# Mutating a minibinder against a Sphingomonas polyhydroxyalkanoic acid system protein

The target is a polyhydroxyalkanoic acid system protein from Sphingomonas, or possibly one domain of it. Its binding site is a largely hydrophobic surface formed by helices, strands and loops, with polar and charged residues alongside.

Target sequence: MGTPISLDIPHSLGKEAVRQRLDGGIQRITEKIPGGGAVQHRWDGDTMHFTVSAMGQTIASTATVFADKVHAVVDLPAFLGLFANQVKAAIEKEAPKLLK

Starting minibinder, 83 residues: PRGGSFNFFFKLLYLLAFATIAKYYYRRFLRRRYSEEEEEEFLELMRELFEELIEELEEGDDEEAIEELLERFERKLERFLAA

Predicted starting complex, target first:
């Protein structure tokens, strides 16, 4: 029921280093969730599942770690689909800095 | 250099937090009786709020400013639904 954002973010750090950066970053934002919100994350092999829940609503995303890239999918609500390109552009601008 | 990684995850948090807030209010809007014109006004309000959030996140000024912005968004959405 959403318009997923899908993108590939290249890296040359190796799978283990990328996995640790993603895991550490997600754990830090989990500690800072505003009242009433919840973040759950878990790994299934090389894929991290990340959900944000608040006010009875859930937004799901995944990041799959490959040797030379991370494939990210963010499932935005359909009515925000008009802004999917703007969100994708922001991630594309900032995410490579994370993986260098 | 040290701020880049940390800022990305905090920006991601706030984008997703807005998405959950927006989803909650949109679902409340859909449960009420509404006209096509009211739906267009609601979606336009959401567009304006999202653009304000994106602008604030690109400036990266401070987290308190973003949290105050989200609280203002909630008040605007509550007011819209109460009318």
């Amino acid at each position: 029921m959403g318009t997923p954002i899908s993108l590939d973010i290249p890296h040359s750090l190796g799978k283990e280093a990328v996995r640790q950066r993603l895991d550490g970053g997600i754990q830090r934002i989990t500690e800072k969730i505003p009242g009433g919100g919840a973040v759950q994350h878990r790994w299934d092999g090389d894929t991290m599942h990340f959900t944000v829940s608040a006010m009875g609503q859930t937004i799901a995303s995944t990041a799959t770690v490959f040797a030379d890239k991370v494939h990210a999918v963010v499932d935005l609500p359909a009515f925000l689909g008009l802004f999917a390109n703007q969100v994708k552009a922001a991630i594309e601008k900032e995410a490579p800095k994370l993986l260098k | 250099p040290r701020g880049g990684s940390f800022n990305f995850f905090f920006k991601l948090l706030y984008l997703l937090a807005f998405a959950t807030i927006a989803k909650y209010y949109y679902r409340r809007f859909l449960r009420r009786r509404y006209s096509e014109e009211e739906e267009e006004e609601f979606l336009e309000l959401m567009r304006e709020l999202f653009e304000e959030l994106i602008e604030e996140l690109e400036e990266g000024d401070d987290e308190e400013a973003i949290e105050e912005l989200l609280e203002r968004f909630e008040r605007k959405l509550e007011r819209f639904l109460a009318a």

The binder's first helix supplies most of the starting interface, while its second helix meets target Phe79, Phe83 and Val87. None of these binders has been made or assayed, so all structures and outcomes are computed. Each mutant is built on the running best, initially the starting design.

## 1. A17K

Does A17K confer improved recognition of the target?

Result: Yes, predicted recognition improves, and this mutant becomes the running best. In the binder's first helix, Ala17 has no stable target contact, and Lys17 only grazes target Val52. Elsewhere, binder Phe9, Phe10 and Tyr14 gain packing against target Met48, Ile29 and Ile33, respectively, while some other contacts lapse. The benefit may therefore come from how the helix settles.

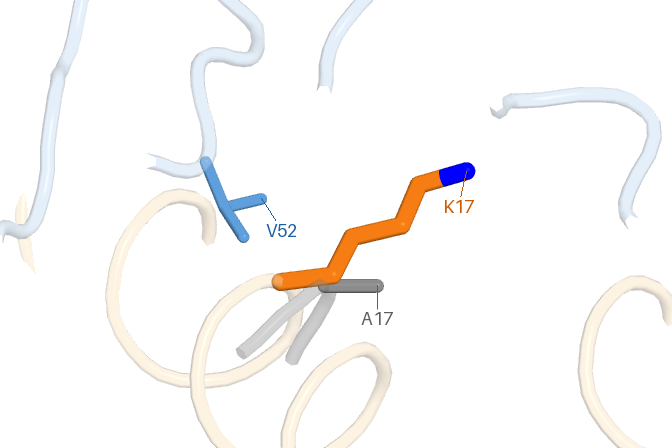
A17K beside target Val52, with the old side chain gray, the new one orange and the target's residues blue. Dashes in these pictures mark polar contacts in a single prediction; the discussion ignores those that don't recur across predictions.

## 2. A22G, K23D and F50L

Does the A22G/K23D/F50L mutant bind the target more tightly than the running best?

Result: No, predicted binding is essentially unchanged. Binder Gly22 gives up most of alanine's packing against target Phe79 and Leu80, and binder Leu50 no longer reaches target Val87. Binder Asp23 replaces lysine's packing on target Gln57 and Pro77 with a hydrogen bond to Gln57. Gains and losses may cancel.

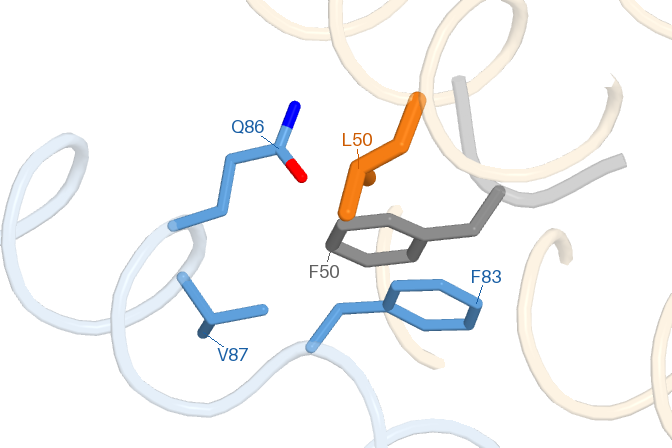
F50L with target Phe83, Gln86 and Val87.

## 3. F8V and K23D

Is the F8V/K23D mutant predicted to be the better binder here?

Result: No, it is predicted to be worse. Binder Phe8, early in the first helix, lies against target Ile91, Glu94, Ala95 and Leu98; valine keeps only Glu94 and Leu98. Binder Asp23 retains lysine's target partners, Gln57 and Pro77. Reduced hydrophobic coverage is a possible cause, but neither mutation is tested alone.

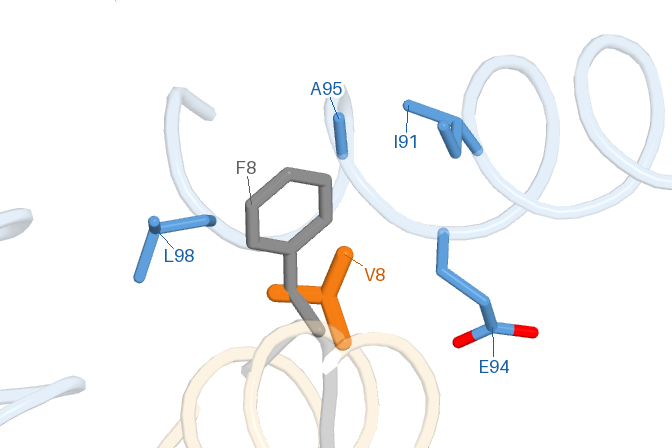
F8V with target Ile91, Glu94, Ala95 and Leu98.

## 4. F8V and F10T

Do F8V and F10T confer improved recognition of the target?

Result: No, predicted recognition worsens. Binder Val8 again misses target Ile91 and Ala95, although it reaches Lys97. Binder Phe10 rests against target Ile29, which the smaller, more polar threonine only brushes. Binder Phe6 also loses target Ile29 and Lys32, suggesting that thinner packing in this region contributes.

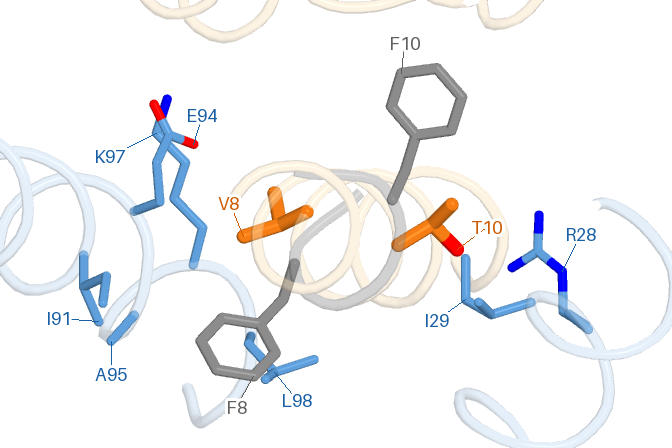
F8V and F10T with target residues including Ile29, Ile91, Ala95 and Lys97.

## 5. F50I and E74W

Does the F50I/E74W mutant bind more tightly than the running best?

Result: No, computed binding is essentially unchanged. In the binder's second helix, Ile50 keeps target Phe83 but loses Gln86 and Val87. In its third helix, Glu74 touches target Met55, whereas tryptophan finds no lasting partner. New packing of binder Leu15 against target Phe83 and Val87 may compensate.

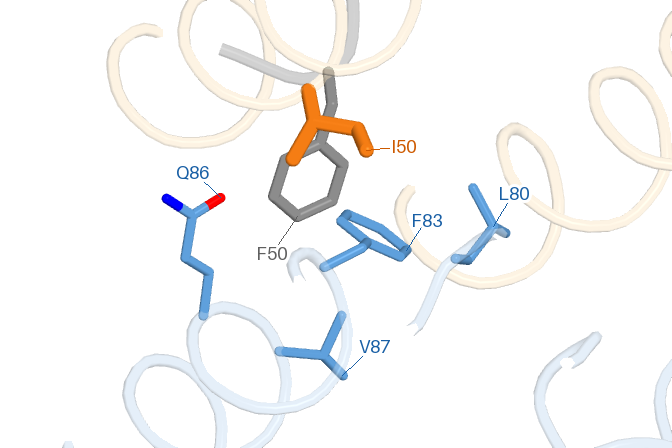
F50I with target Leu80, Phe83, Gln86 and Val87.

## 6. L13Q, A22E and R27Q

Is the L13Q/A22E/R27Q mutant predicted to be the better binder?

Result: No, it is predicted to be far worse. In the running best, binder Leu13 meets target Ile33, Val39 and Val52, binder Ala22 meets target Phe79 and Leu80, and binder Arg27 hydrogen-bonds to target Gln57. The mutant cannot be placed reliably, so its contacts are unknown. Putting polar or charged groups against hydrophobic patches is plausibly costly, but no single mutation can be blamed.

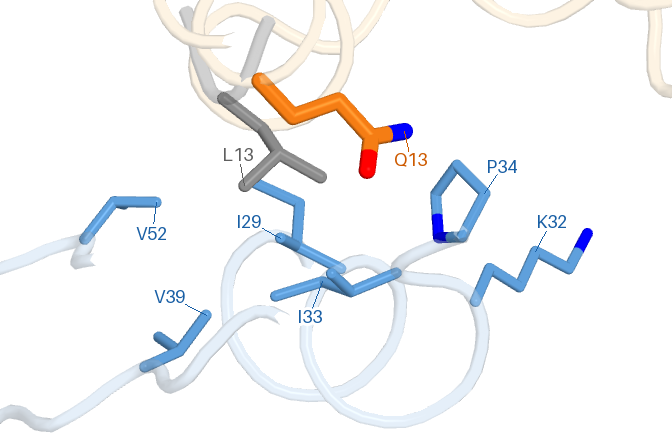
L13Q with target residues including Ile33, Val39 and Val52.

## 7. P1W, Y24M and E63V

Do P1W, Y24M and E63V confer improved recognition of the target?

Result: No, modelled recognition worsens. At the binder's tip, Trp1 loses proline's faint contact with target Arg28. Binder Met24 loses tyrosine's packing against target Met55, and binder position 63, in the third helix, switches from target Ile33 to Pro34. Removing the ring beside Met55 may matter, though its effect is not isolated.

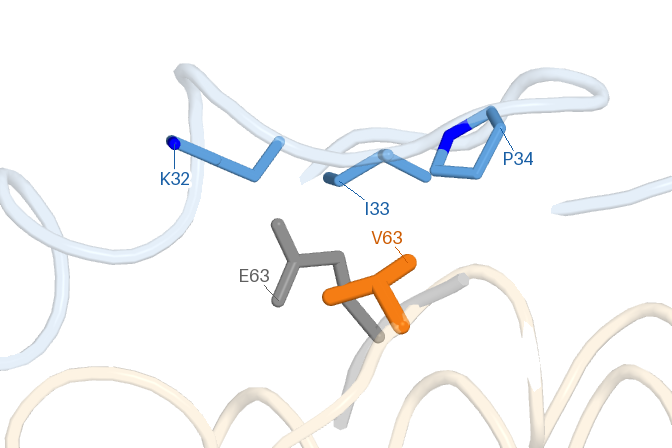
E63V with target Lys32, Ile33 and Pro34.

## 8. R2N

Does the R2N mutant bind the target more tightly than the running best?

Result: No, predicted binding is essentially unchanged. Arg2, in the binder's opening loop, has no persistent target contact, while asparagine lies against target Arg28. Binder Met46 also gains target Phe83. Added contacts do not necessarily bring a predicted advantage.

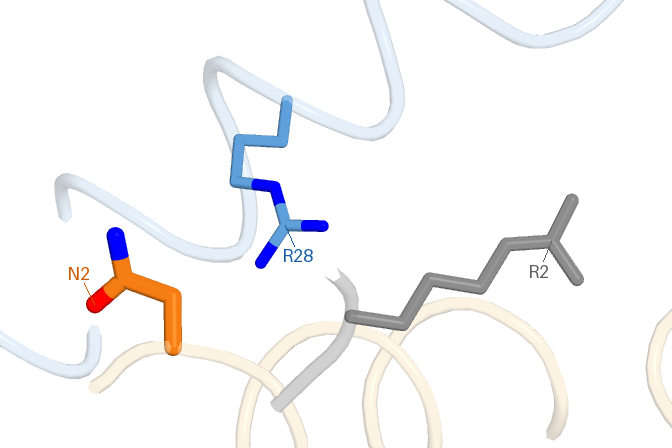
R2N beside target Arg28, with the old binder laid onto the new pose.

## 9. G4D, F9M and L15V

Is the G4D/F9M/L15V mutant predicted to be the better binder here?

Result: No, it is predicted to be worse. Binder Phe9 sits among target Leu22, Gly25, Ile26, Ile29, Met48 and Phe50, and methionine keeps all but Ile29. Binder Asp4, like glycine, only skims the target's C-terminal end, while binder position 15 moves its light contact from target Ala90 and Ile91 to Val87. A flexible methionine may fill the pocket less well than a ring, but the other mutations could also contribute.

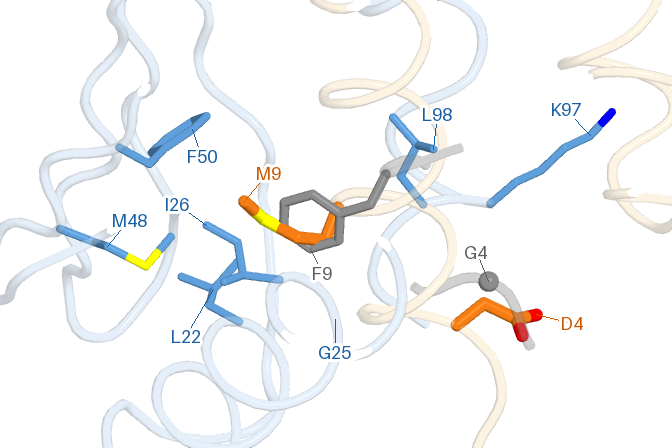
F9M and G4D with target residues including Leu22, Ile26, Met48, Phe50 and Leu98.

## 10. F9L

Does F9L confer improved recognition of the target?

Result: No, predicted recognition worsens. Binder Leu9 keeps target Gly25, Ile26 and Ile29 but falls short of Leu22, Met48 and Phe50. This lone mutation suggests that, in this setting, phenylalanine's reach from the target's helix to its strands matters as well as its hydrophobicity.

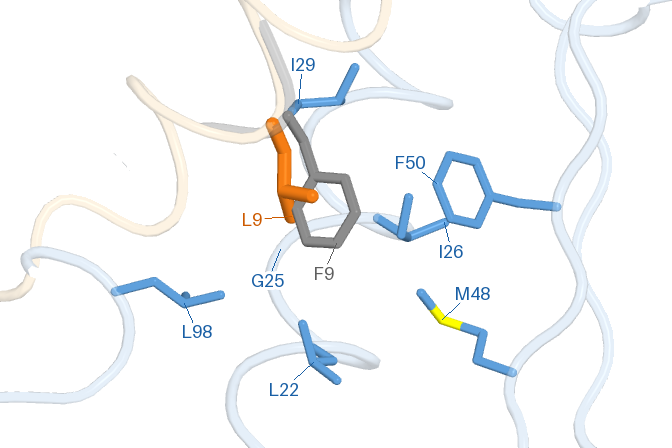
F9L with target residues including Leu22, Ile26, Ile29, Met48 and Phe50.

## 11. S5I and Y26F

Does the S5I/Y26F mutant bind more tightly than the running best?

Result: No, binding is predicted to be far weaker. Beforehand, Ser5 in the binder's opening loop hydrogen-bonds to target Arg28, and Tyr26 in its first helix rests against target Phe79. Both mutations remove a hydroxyl, and isoleucine's side chain cannot hydrogen-bond. No dependable arrangement emerges for the mutant complex, so the cause remains unresolved.

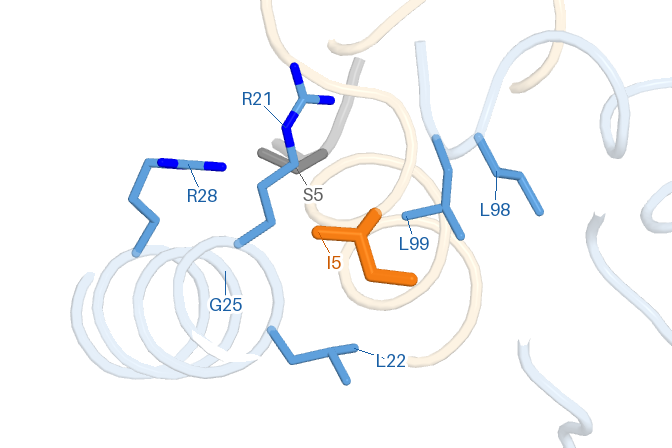
S5I with target residues including Gly25, Arg28 and Leu98.

## 12. R2N and L43Q

Is the R2N/L43Q mutant predicted to be the better binder?

Result: No, it is predicted to be comparable. Binder Asn2 again picks up target Arg28. Leu43, in the binder's second helix, only grazes target Phe79, and glutamine loses that contact. Such a marginal position probably has little hydrophobic packing to lose.

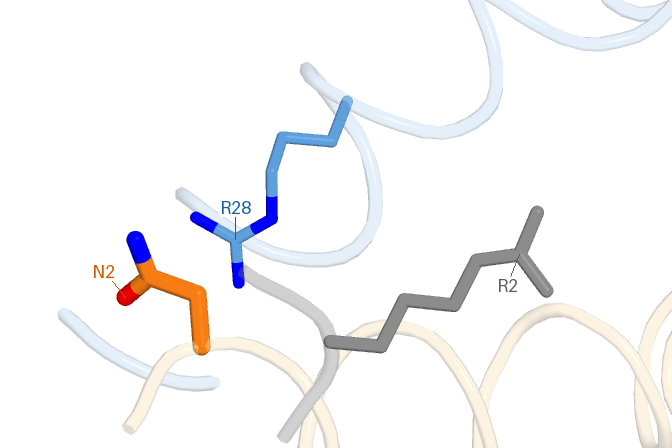
R2N near target Arg28, with the old binder superimposed on the new pose.

## 13. R2Y, F8G and F9L

Do R2Y, F8G and F9L confer improved recognition of the target?

Result: No, predicted recognition is about the same. Binder Tyr2, like arginine, has no steady partner. Binder Gly8 retains only a trace of contact with target Glu94, and binder Leu9 again misses target Leu22, Met48 and Phe50. Binder Leu12 and Leu13 gain target Ile91 and Phe50, respectively, perhaps standing in for the rings. The contacts do not fully explain why F9L is tolerated here but not alone.

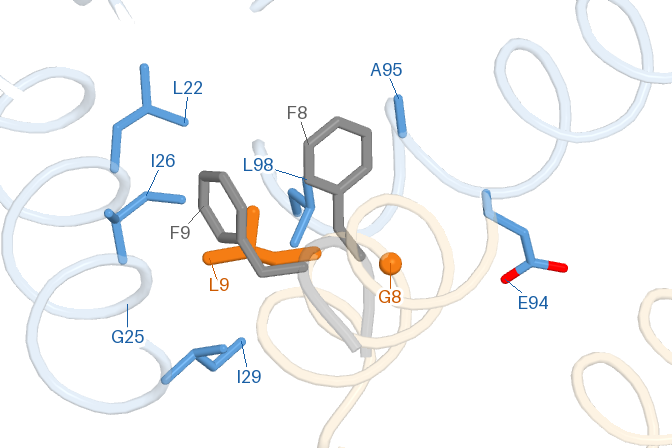
F9L and F8G with target residues including Leu22, Ile29, Glu94 and Leu98.

## 14. Y24I and R27W

Does the Y24I/R27W mutant bind the target more tightly than the running best?

Result: No, predicted binding is weaker. Late in the binder's first helix, position 24 moves from target Met55 to Ala54, and Trp27 replaces arginine's hydrogen bond to target Gln57 with packing. The binder shifts, and its Phe8 and Phe9 lose target Ile91 and Met48, respectively. Either the local changes or the shift could be responsible.

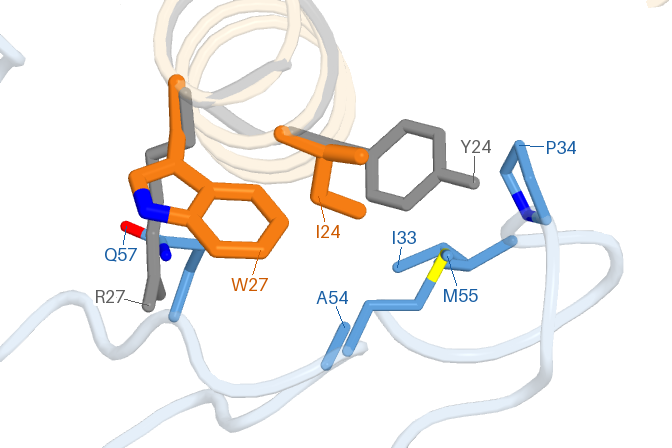
Y24I and R27W near target Ala54, Met55 and Gln57, with the old binder laid onto the new pose.

## 15. Y25E

Is the Y25E mutant predicted to be the better binder here?

Result: No, it is predicted to be worse. Binder Tyr25, in the first helix, leans on the target's loop residue Met55, which glutamate scarcely reaches. An aromatic face probably suits methionine's nonpolar, sulfur-containing side chain better than a carboxylate does.

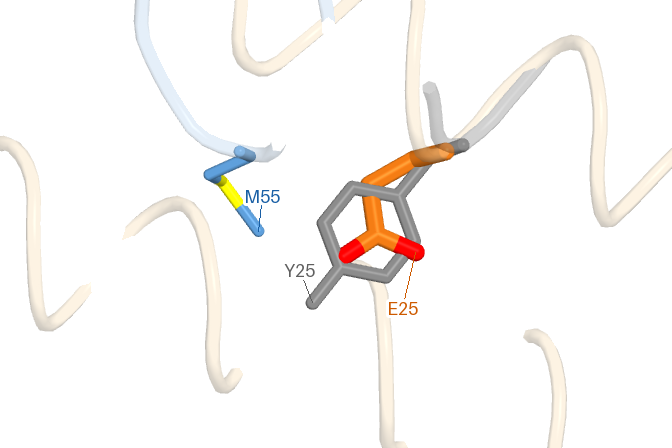
Y25E beside target Met55.

## 16. K11M and A22G

Do K11M and A22G confer improved recognition of the target?

Result: Yes, predicted recognition improves greatly, and both mutations join A17K in the running best. Binder Lys11, in the first helix, forms a salt bridge with target Glu94. Methionine gives up that bridge but still touches Glu94 and adds target Ala90 and Ile91, nonpolar partners that suit it. Binder Gly22 loses most of alanine's packing on target Phe79 and Leu80.

The binder also repositions, and its Asn7 gains a hydrogen bond to the backbone of target Gly25. Because A22G also appears in the neutral mutant 2, Met11 is a tempting explanation, but neither mutation is isolated.

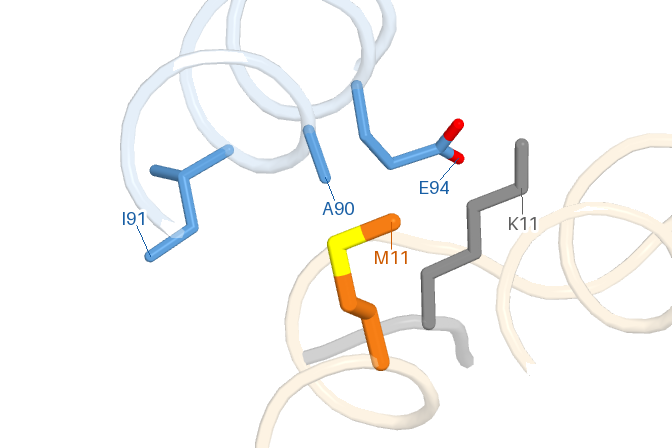
K11M with target Ala90, Ile91 and Glu94.

## 17. F8V, L16A and F50L

Does the F8V/L16A/F50L mutant bind more tightly than the running best?

Result: Yes, it is predicted to bind more tightly, and all three mutations carry forward. Binder Leu16 spreads across target Val52, Ser53, Ala54, Gln57, Ile59 and Pro77, while alanine keeps only Ile59. Binder Val8 trades target Ile91 and Leu98 for Glu94, and binder Leu50 trades target Val87 for Phe83.

Binder Thr20 gains a hydrogen bond to the backbone of target Ala54, so smaller side chains may let the helix seat better. F8V also appears in the poorer mutants 3 and 4, so its effect may depend on context or be outweighed here.

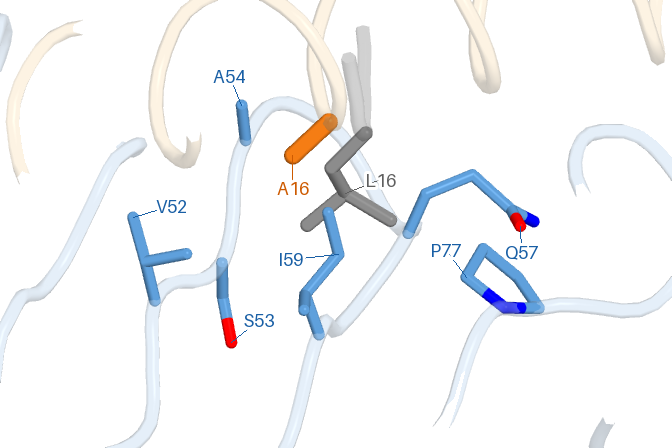
L16A with target Val52, Ser53, Ala54, Gln57, Ile59 and Pro77.

## 18. L12Y

Is the L12Y mutant predicted to be the better binder?

Result: No, it is predicted to be comparable. In the binder's first helix, Tyr12 keeps leucine's contacts with target Phe50 and Ile91 and adds Ile59 and Val74, while binder Val8 loses target Glu94. The cost of placing a hydroxyl in nonpolar surroundings may offset the extra packing.

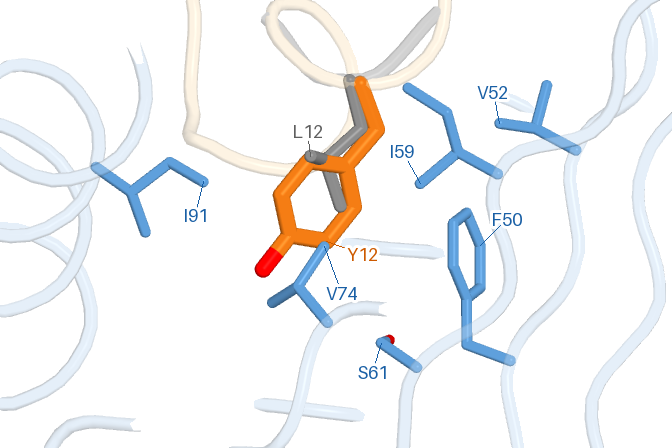
L12Y with target residues including Phe50, Ile59, Val74 and Ile91.

## 19. V8I and T20I

Do V8I and T20I confer improved recognition of the target?

Result: No, predicted recognition worsens sharply. Binder Ile8 adds target Leu98. Binder Ile20 spreads onto target Val52, Ser53 and Ile59 but loses threonine's hydrogen bond to the Ala54 backbone. The bond from binder Asn7 to target Gly25 also disappears. Lost hydrogen bonds or crowding may outweigh the broader packing, though the mutations' effects cannot be separated.

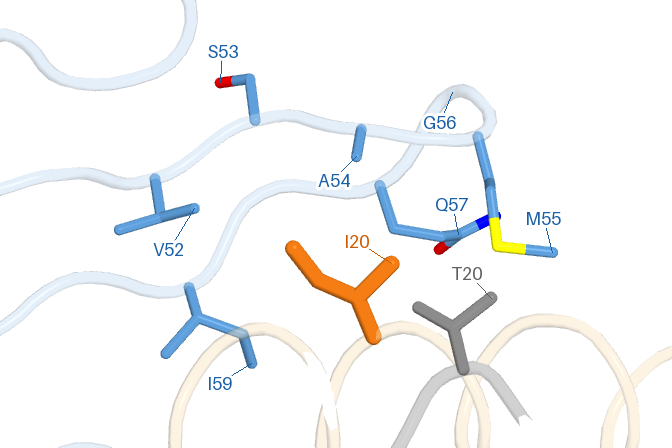
T20I with target residues including Val52, Ala54, Met55, Gln57 and Ile59.

## The overall best design

Mutant 17 is the overall best and is predicted to bind far better than the starting design. It carries F8V, K11M, L16A, A17K, A22G and F50L, and its interface is modelled with confidence.

Final sequence: PRGGSFNVFFMLLYLAKFATIGKYYYRRFLRRRYSEEEEEEFLELMRELLEELIEELEEGDDEEAIEELLERFERKLERFLAA

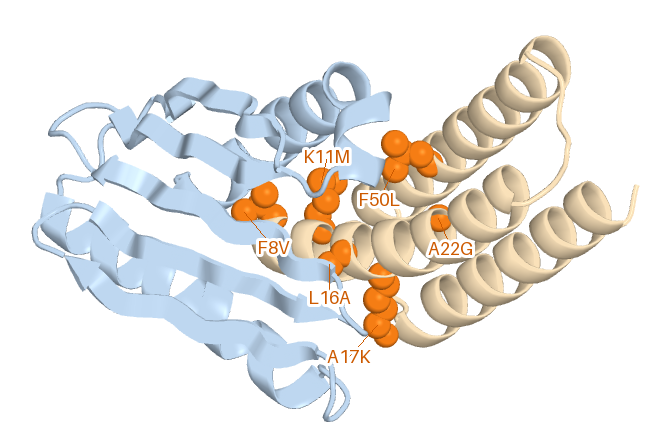
The whole final complex, with the target pale blue, the binder pale orange and side chains that differ from the start as orange spheres.

## What this target wants from a binder

The predictions favor a largely hydrophobic face on the first helix. Binder Phe9 reaches the pocket around target Leu22, Met48 and Phe50, binder Met11 covers target Ala90 and Ile91, and either leucine or tyrosine at binder position 12 meets target Phe50 and Ile91. Lysine is favored over alanine at binder position 17. The smaller binder residues Val8, Ala16, Gly22 and Leu50 are supported only in combinations.

The favored design also hydrogen-bonds to the target's backbone at Gly25 and Ala54, through binder Asn7 and Thr20. Binder Tyr26, Met46 and Leu50 cover the aromatic patch of target Phe79 and Phe83, while binder Glu51 and Glu58 provide polar partners for target Gln86 and Lys93.

Before the binder repositions in mutant 16, the predictions disfavor F9L alone and Y25E. The largest predicted losses come from L13Q/A22E/R27Q, S5I/Y26F and V8I/T20I. These combinations argue against putting polar groups on hydrophobic patches or replacing small hydrogen-bonding residues with bulkier nonpolar ones. Overall, the predictions favor well-fitted nonpolar packing with hydrogen bonds preserved over simply touching more of the target.